User: What surface does this minibinder cover on its target, the 2'-5' RNA ligase of Frondihabitans sp. PAMC 28766?
Target: MDEGRLLTVNATPEEVPAVVSRDLWPVHVTILGNFRVEGALEDVVADYVASLAKHTEAFTMRLGPRAQFGSDLTIPVLLAEHSMFHEMHELLSGEVTRLPGFDACEPSHWASGYRPHATLGSAVDIDDKDMLAIKWLTLASLTGNRAQRLRSIELL
Starting binder: MRRREFPKSDRELAEHLLEFARAAGDAELIAMLERFIANDEPTRQLRRIVFRLLIKHEEALAKYFFKRGVNITPRSVWRWLFGDRR

In silico complex, binder last:
Amino acid sequence: MDEGRLLTVNATPEEVPAVVSRDLWPVHVTILGNFRVEGALEDVVADYVASLAKHTEAFTMRLGPRAQFGSDLTIPVLLAEHSMFHEMHELLSGEVTRLPGFDACEPSHWASGYRPHATLGSAVDIDDKDMLAIKWLTLASLTGNRAQRLRSIELL
Amino acid sequence: MRRREFPKSDRELAEHLLEFARAAGDAELIAMLERFIANDEPTRQLRRIVFRLLIKHEEALAKYFFKRGVNITPRSVWRWLFGDRR
């Protein structure tokens, strides 16, 4: 049984670079937090993301308010509460959680615990009430401090 | 039959999709739809079933309902999935 790579699905205003340091990650809203499936099934996950993205219209939403996330509530974020993020999360999570080898790194942040947000960082110049255009869905793999784009689909 | 409109309720949609799932021989979808109907499950569960059905059977679904004169098409089902039902 081949253990898969650590995966994540993100919504972004622009196409994510093919490889990027996580310190330089463009602004994004996570749809599926970090998870694994059996390696042979990574292409199946990509197909689910593509199917969803090809039928999802691009949208714009307002960021905020500010909040603190993480076990010690030390990670500053901007909430991104839009029904489309919840819908995308529900549909994709319903499929990926049934795949062999599925394992979420932070399962309490899936399903009823899912709260869409943008993580604030020194390289990201966004703030409360800024508008964020969502035009892309991306499946990426994570290795240490690097993200590799596996599949990226522009929304309608 | 002169009826061509998209189902007006979750139950009616599920009953049509169950007929399709049986014709397609998809035991998993059959079981999910039977449970949905028997337990009067919430719309959230039907959305999950529909997404799975579209992923697996979009082209077959189009052919099946075209022959039967019911306005269930990939386009109308995707529109239902993303909120036309609001």

Reply: A mostly helical patch, where the target's Y48, L52, H55 and L91 lie beside its charged E87, E90, E95 and R98. The binder meets it chiefly with helices 3 and 4. Every structure and outcome here is a model's prediction, not a measurement. Each step alters the template, the best binder so far.

User: First comes R47H+F51L+L81Q. In helix 3, R47 forms salt bridges with target E87 and E90, and F51 rests on target L52, L91 and E95. L81, in helix 4, touches target L91. What happens?

Reply: This is predicted to be strongly deleterious, leaving no reliable pose. Losing both charge and hydrophobic bulk may be responsible.

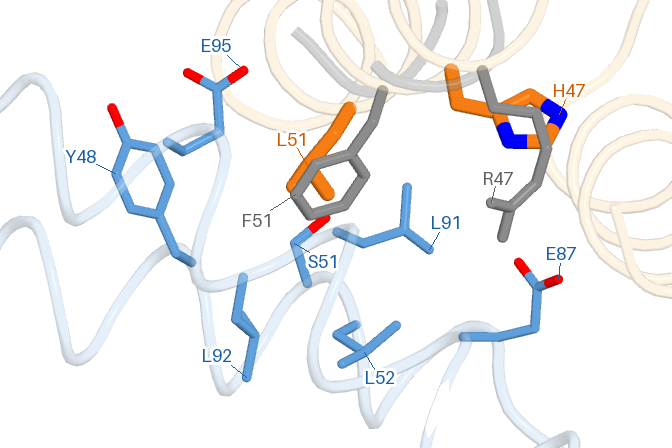
F51L and R47H near target L52, E87 and L91, with old side chains gray, new ones orange and target residues blue. Only one of the repeated predictions is pictured each time, with dashes for its possible hydrogen bonds; the text follows the consensus of the predictions, so the two can differ.

User: And R44D+F51E+I55L? R44 pairs with target E90, and I55 lies against target Y48 and E95.

Reply: The prediction is severely deleterious, with no dependable placement. Two new carboxylates probably suit this acidic, partly oily surface poorly.

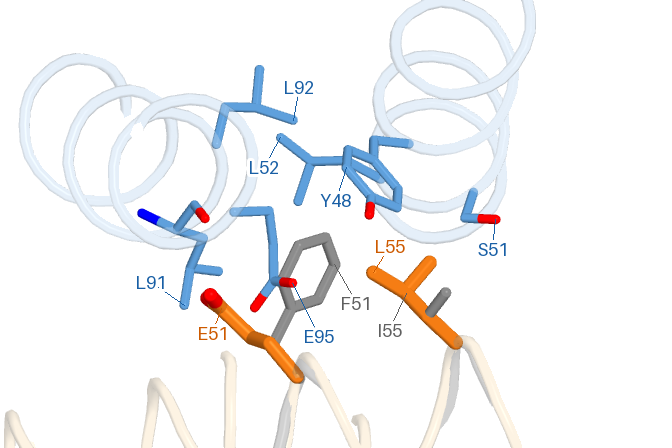
F51E and I55L, overlaid on the earlier pose, near target Y48, L52 and L91.

User: What about R47H+I55K+F82Q? F82, in helix 4, covers target L52, H55, M84 and L91.

Reply: It is predicted to be highly deleterious, and no clear pose emerges. Two hydrophobic contacts turn polar, which may cost packing.

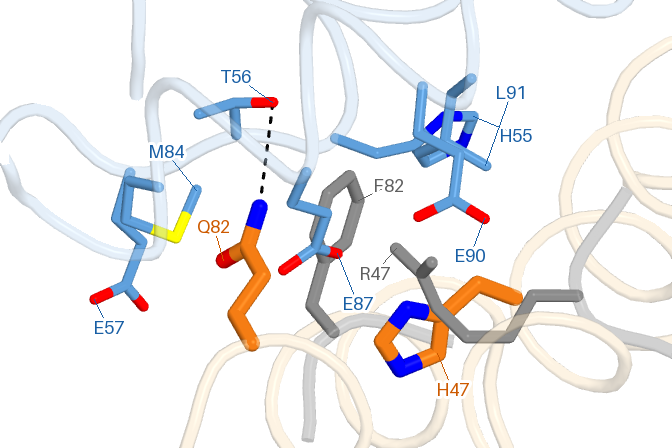
F82Q and R47H near target H55, M84, E87 and L91.

User: Next is R52E+E58Q+L81Y. In helix 3, R52 bridges to target E95 and lies against target R98, while E58 grazes target H55.

Reply: A large deleterious effect is predicted, with the pose unresolved. Repulsion between E52 and target E95 is one possible cause.

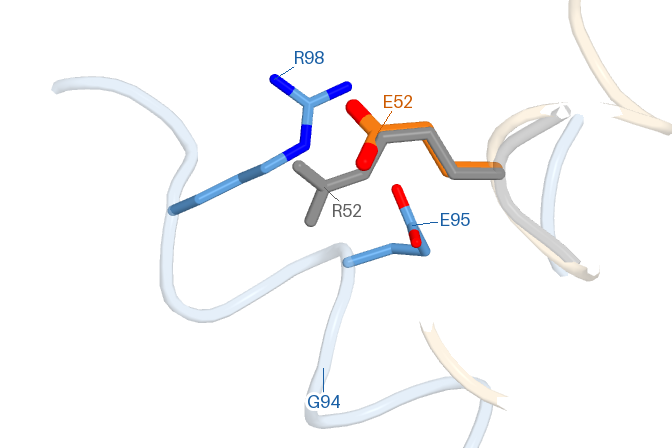
R52E, overlaid on the earlier pose, near target E95 and R98.

User: How about R52V+F82Y+R86M? The loop residue R86 only brushes target S83.

Reply: That is predicted to be deleterious. V52 touches target E95, Y82 hydrogen-bonds to target T56, and M86 meets target M84. Binder R48 gains a salt bridge, but those of R52 and binder E28 vanish, perhaps outweighing the gains.

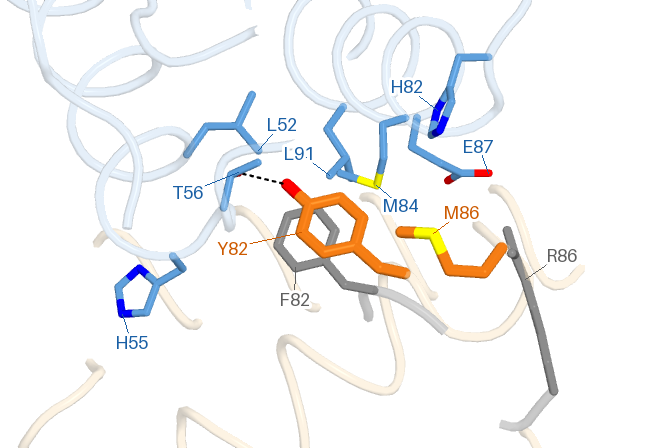
F82Y and R86M near target T56, M84, E87 and L91.

User: Then R52Q+L81K+F82G, changing the partner of target E95 and two residues touching target L91?

Reply: It is predicted to be neutral, so the starting template stays. Q52 hydrogen-bonds to target E95, while K81 and G82 make no lasting contact. The pose shifts, bringing binder R48, F51 and L54 onto target L91, S51 and H55 respectively, which may compensate.

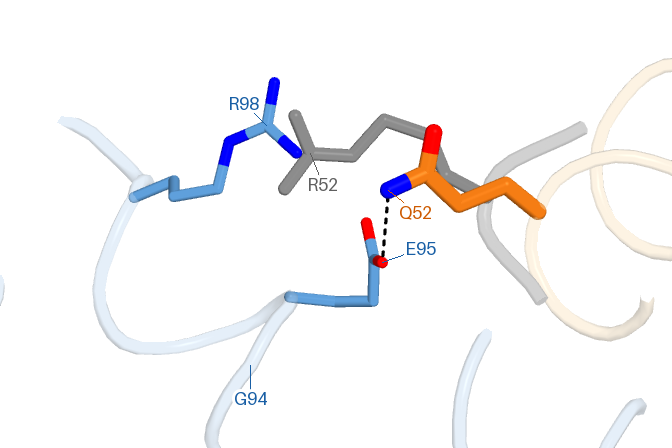
R52Q near target E95 and R98.

User: And R47L+F51M+R86Y, at the bridge to target E87 and E90, the ring on target L52 and L91, and the loop by target S83?

Reply: The set is predicted to be strongly deleterious, without a trustworthy pose. As in the first step, charge and ring disappear together, so their roles cannot be separated.

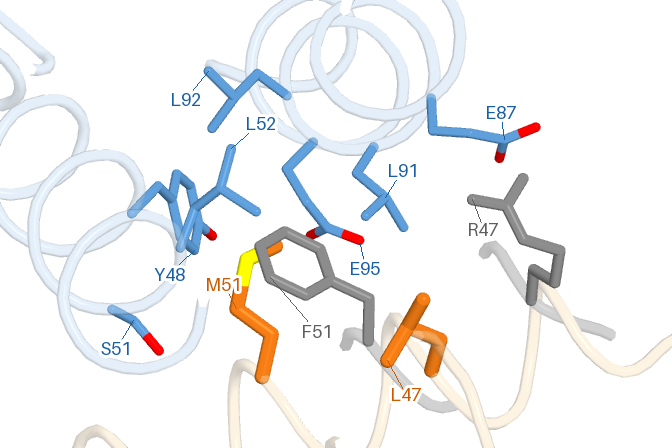
F51M and R47L near target L52, E87 and L91.

User: What of D40N+K56R+W80Y? These sit in a loop, helix 3 and helix 4, and none steadily touches the target.

Reply: They are predicted to be strongly beneficial, and all three enter the template. N40 and Y80 remain out of contact, and R56 merely approaches the like-charged target R98, so their contacts do not explain the gain. The interface does adjust: binder E58 bridges to target K54, and binder F51 and L54 reach target S51 and H55, while binder W78, L81 and F82 each lose a contact.

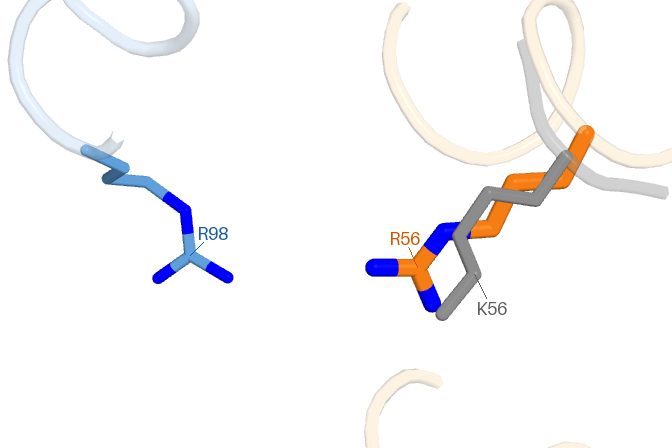
K56R near target R98.

User: Now F51W+I55S+F82H. F51 here contacts target S51, L52, L91, L92 and E95, I55 target Y48 and E95, and F82 target L91.

Reply: The predicted effect is highly deleterious, with no settled pose. Tryptophan may crowd the site, while serine and histidine offer less hydrophobic surface.

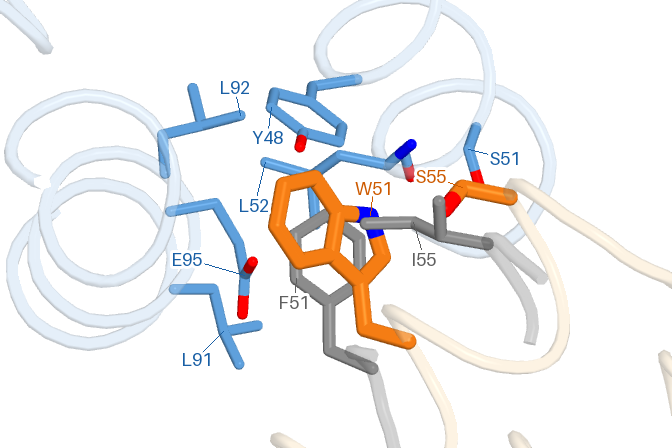
F51W and I55S near target Y48, L52 and L91.

User: And R47K+F66D+K67E? R47 now bridges only to target E87, and the other two, further along helix 3, have no stable target contact.

Reply: This is predicted to be beneficial, and the template takes all three. K47 keeps the salt bridge and also packs against target E87, while binder E58 gains packing on target K54. Lysine may fit better, though D66 and E67, still out of contact, could contribute indirectly.

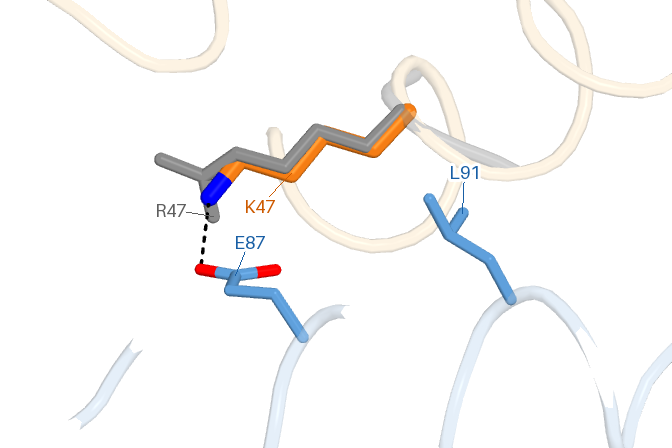
R47K near target E87 and L91.

User: What about F51L+R52K+R75K? The first two share target E95, and R75, in helix 4, skims target E57 and L156.

Reply: It is predicted to be severely deleterious, yielding no credible pose. Both charges survive, which casts suspicion on the lost ring, though lysine's shorter reach could matter too.

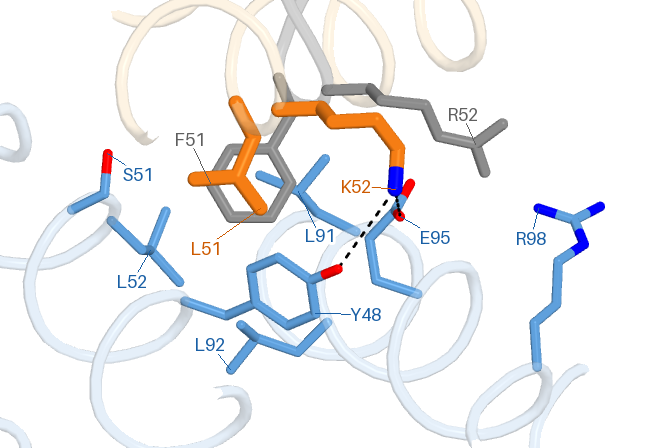
F51L and R52K near target L52, L91, E95 and R98.

User: Next, E28K+R44M+W78F. E28, in helix 2, pairs with target R98, and R44 hardly reaches target E90. W78, in helix 4, packs against target L52, H55 and L91 and hydrogen-bonds to the H55 backbone.

Reply: These are predicted to be deleterious. M44 gains packing on target E87, E90 and L91, but K28 loses the salt bridge, and F78 loses target L91 and, lacking a ring NH, the hydrogen bond. Those losses probably dominate.

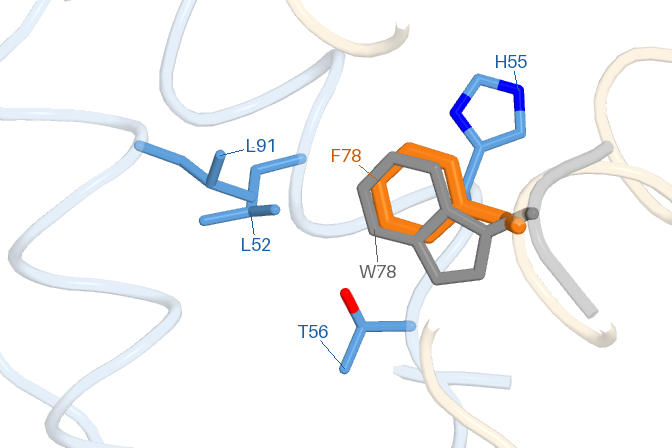
W78F near target L52, H55 and L91.

User: Then K47Y+R52W+I55L, at the bridges to target E87 and E95 and the contact with target Y48?

Reply: A strongly deleterious result is predicted. The pose moves: Y47 just grazes target L91, W52 lies on target R98, and L55 keeps the partners of I55. Binder R56 and R85 take over the bridges, apparently without making up for the lost ones or for lost packing on target S51, K54 and H55.

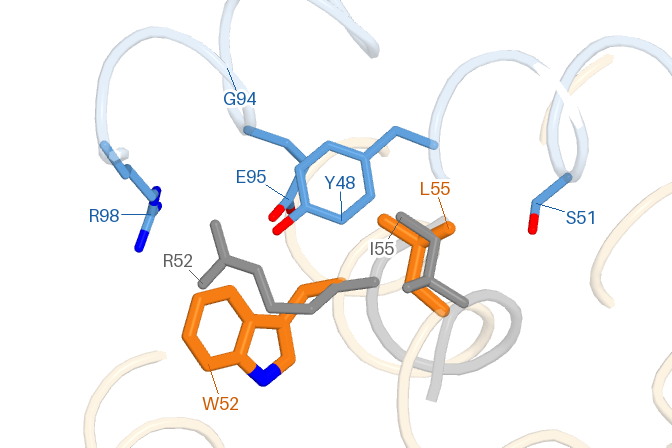
R52W and I55L near target Y48, E95 and R98.

User: And E28M+K47M+E58A? These pair with target R98, E87 and K54 respectively, and E58 also hydrogen-bonds to target H55.

Reply: They are predicted to be highly deleterious, and the placement becomes uncertain. Removing three salt bridges at once is the likely reason.

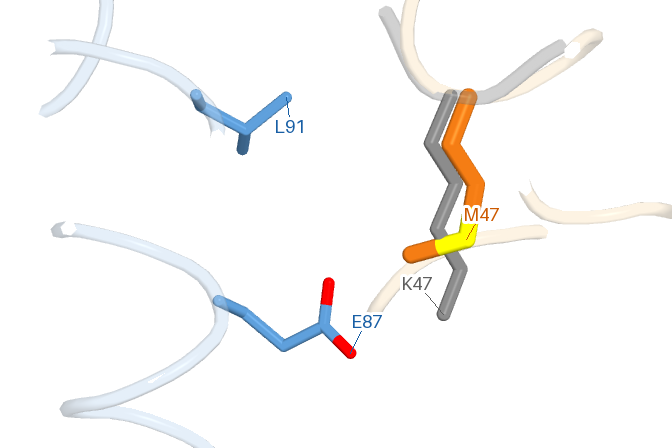
K47M near target E87 and L91.

User: How does F51Y+E58N+R75Q fare, changing the ring among the target's leucines, the partner of target K54 and the light contact with target E57?

Reply: It is predicted to be strongly deleterious, with no convincing pose. A hydroxyl may sit badly among leucines, and asparagine cannot form the salt bridge.

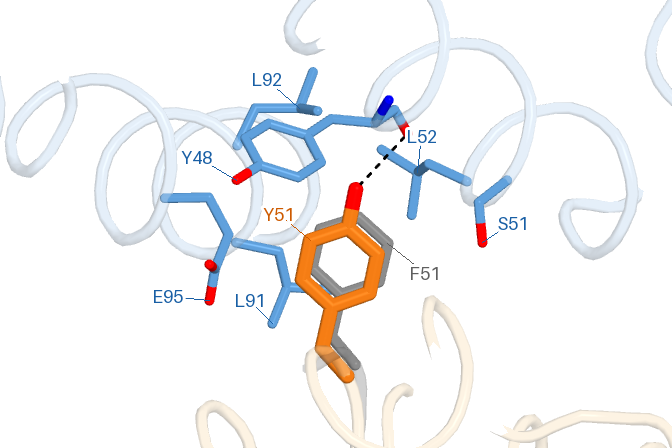
F51Y near target L52, L91 and L92.

User: Which design comes out best?

Reply: The one carrying D40N+R47K+K56R+F66D+K67E+W80Y, predicted to be far better than the start, with a confidently modelled interface.
Final binder: MRRREFPKSDRELAEHLLEFARAAGDAELIAMLERFIANNEPTRQLKRIVFRLLIRHEEALAKYFDERGVNITPRSVWRYLFGDRR

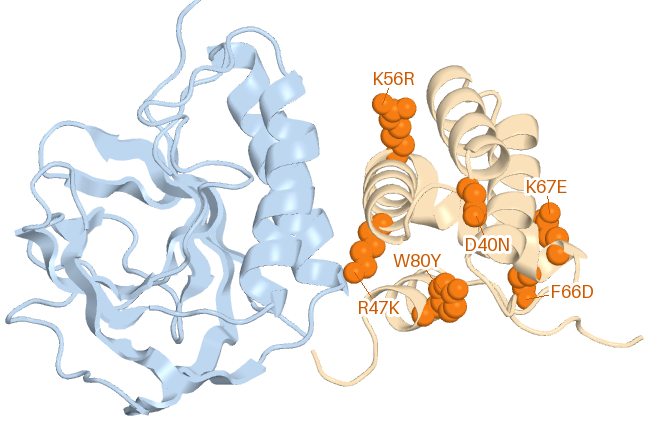
The whole final complex, with the target pale blue, the binder pale orange and changed side chains as orange spheres.

User: So what does this target want from a binder?

Reply: The predictions favor a hydrophobic center: binder F51 on target L52, L91 and L92, I55 on target Y48, and L54 and W78 on target H55, with the tryptophan also donating a hydrogen bond. Around it they favor complementary charges: binder K47 for target E87, R52 for target E95, E28 for target R98 and E58 for target K54.

They disfavor replacing binder F51 or I55, even conservatively, dropping the positive charge at binder position 47, or stripping several salt bridges. Binder R52, L81 and F82 look more negotiable, since one joint replacement is neutral. Every step changes three residues, so each single-position preference remains an inference.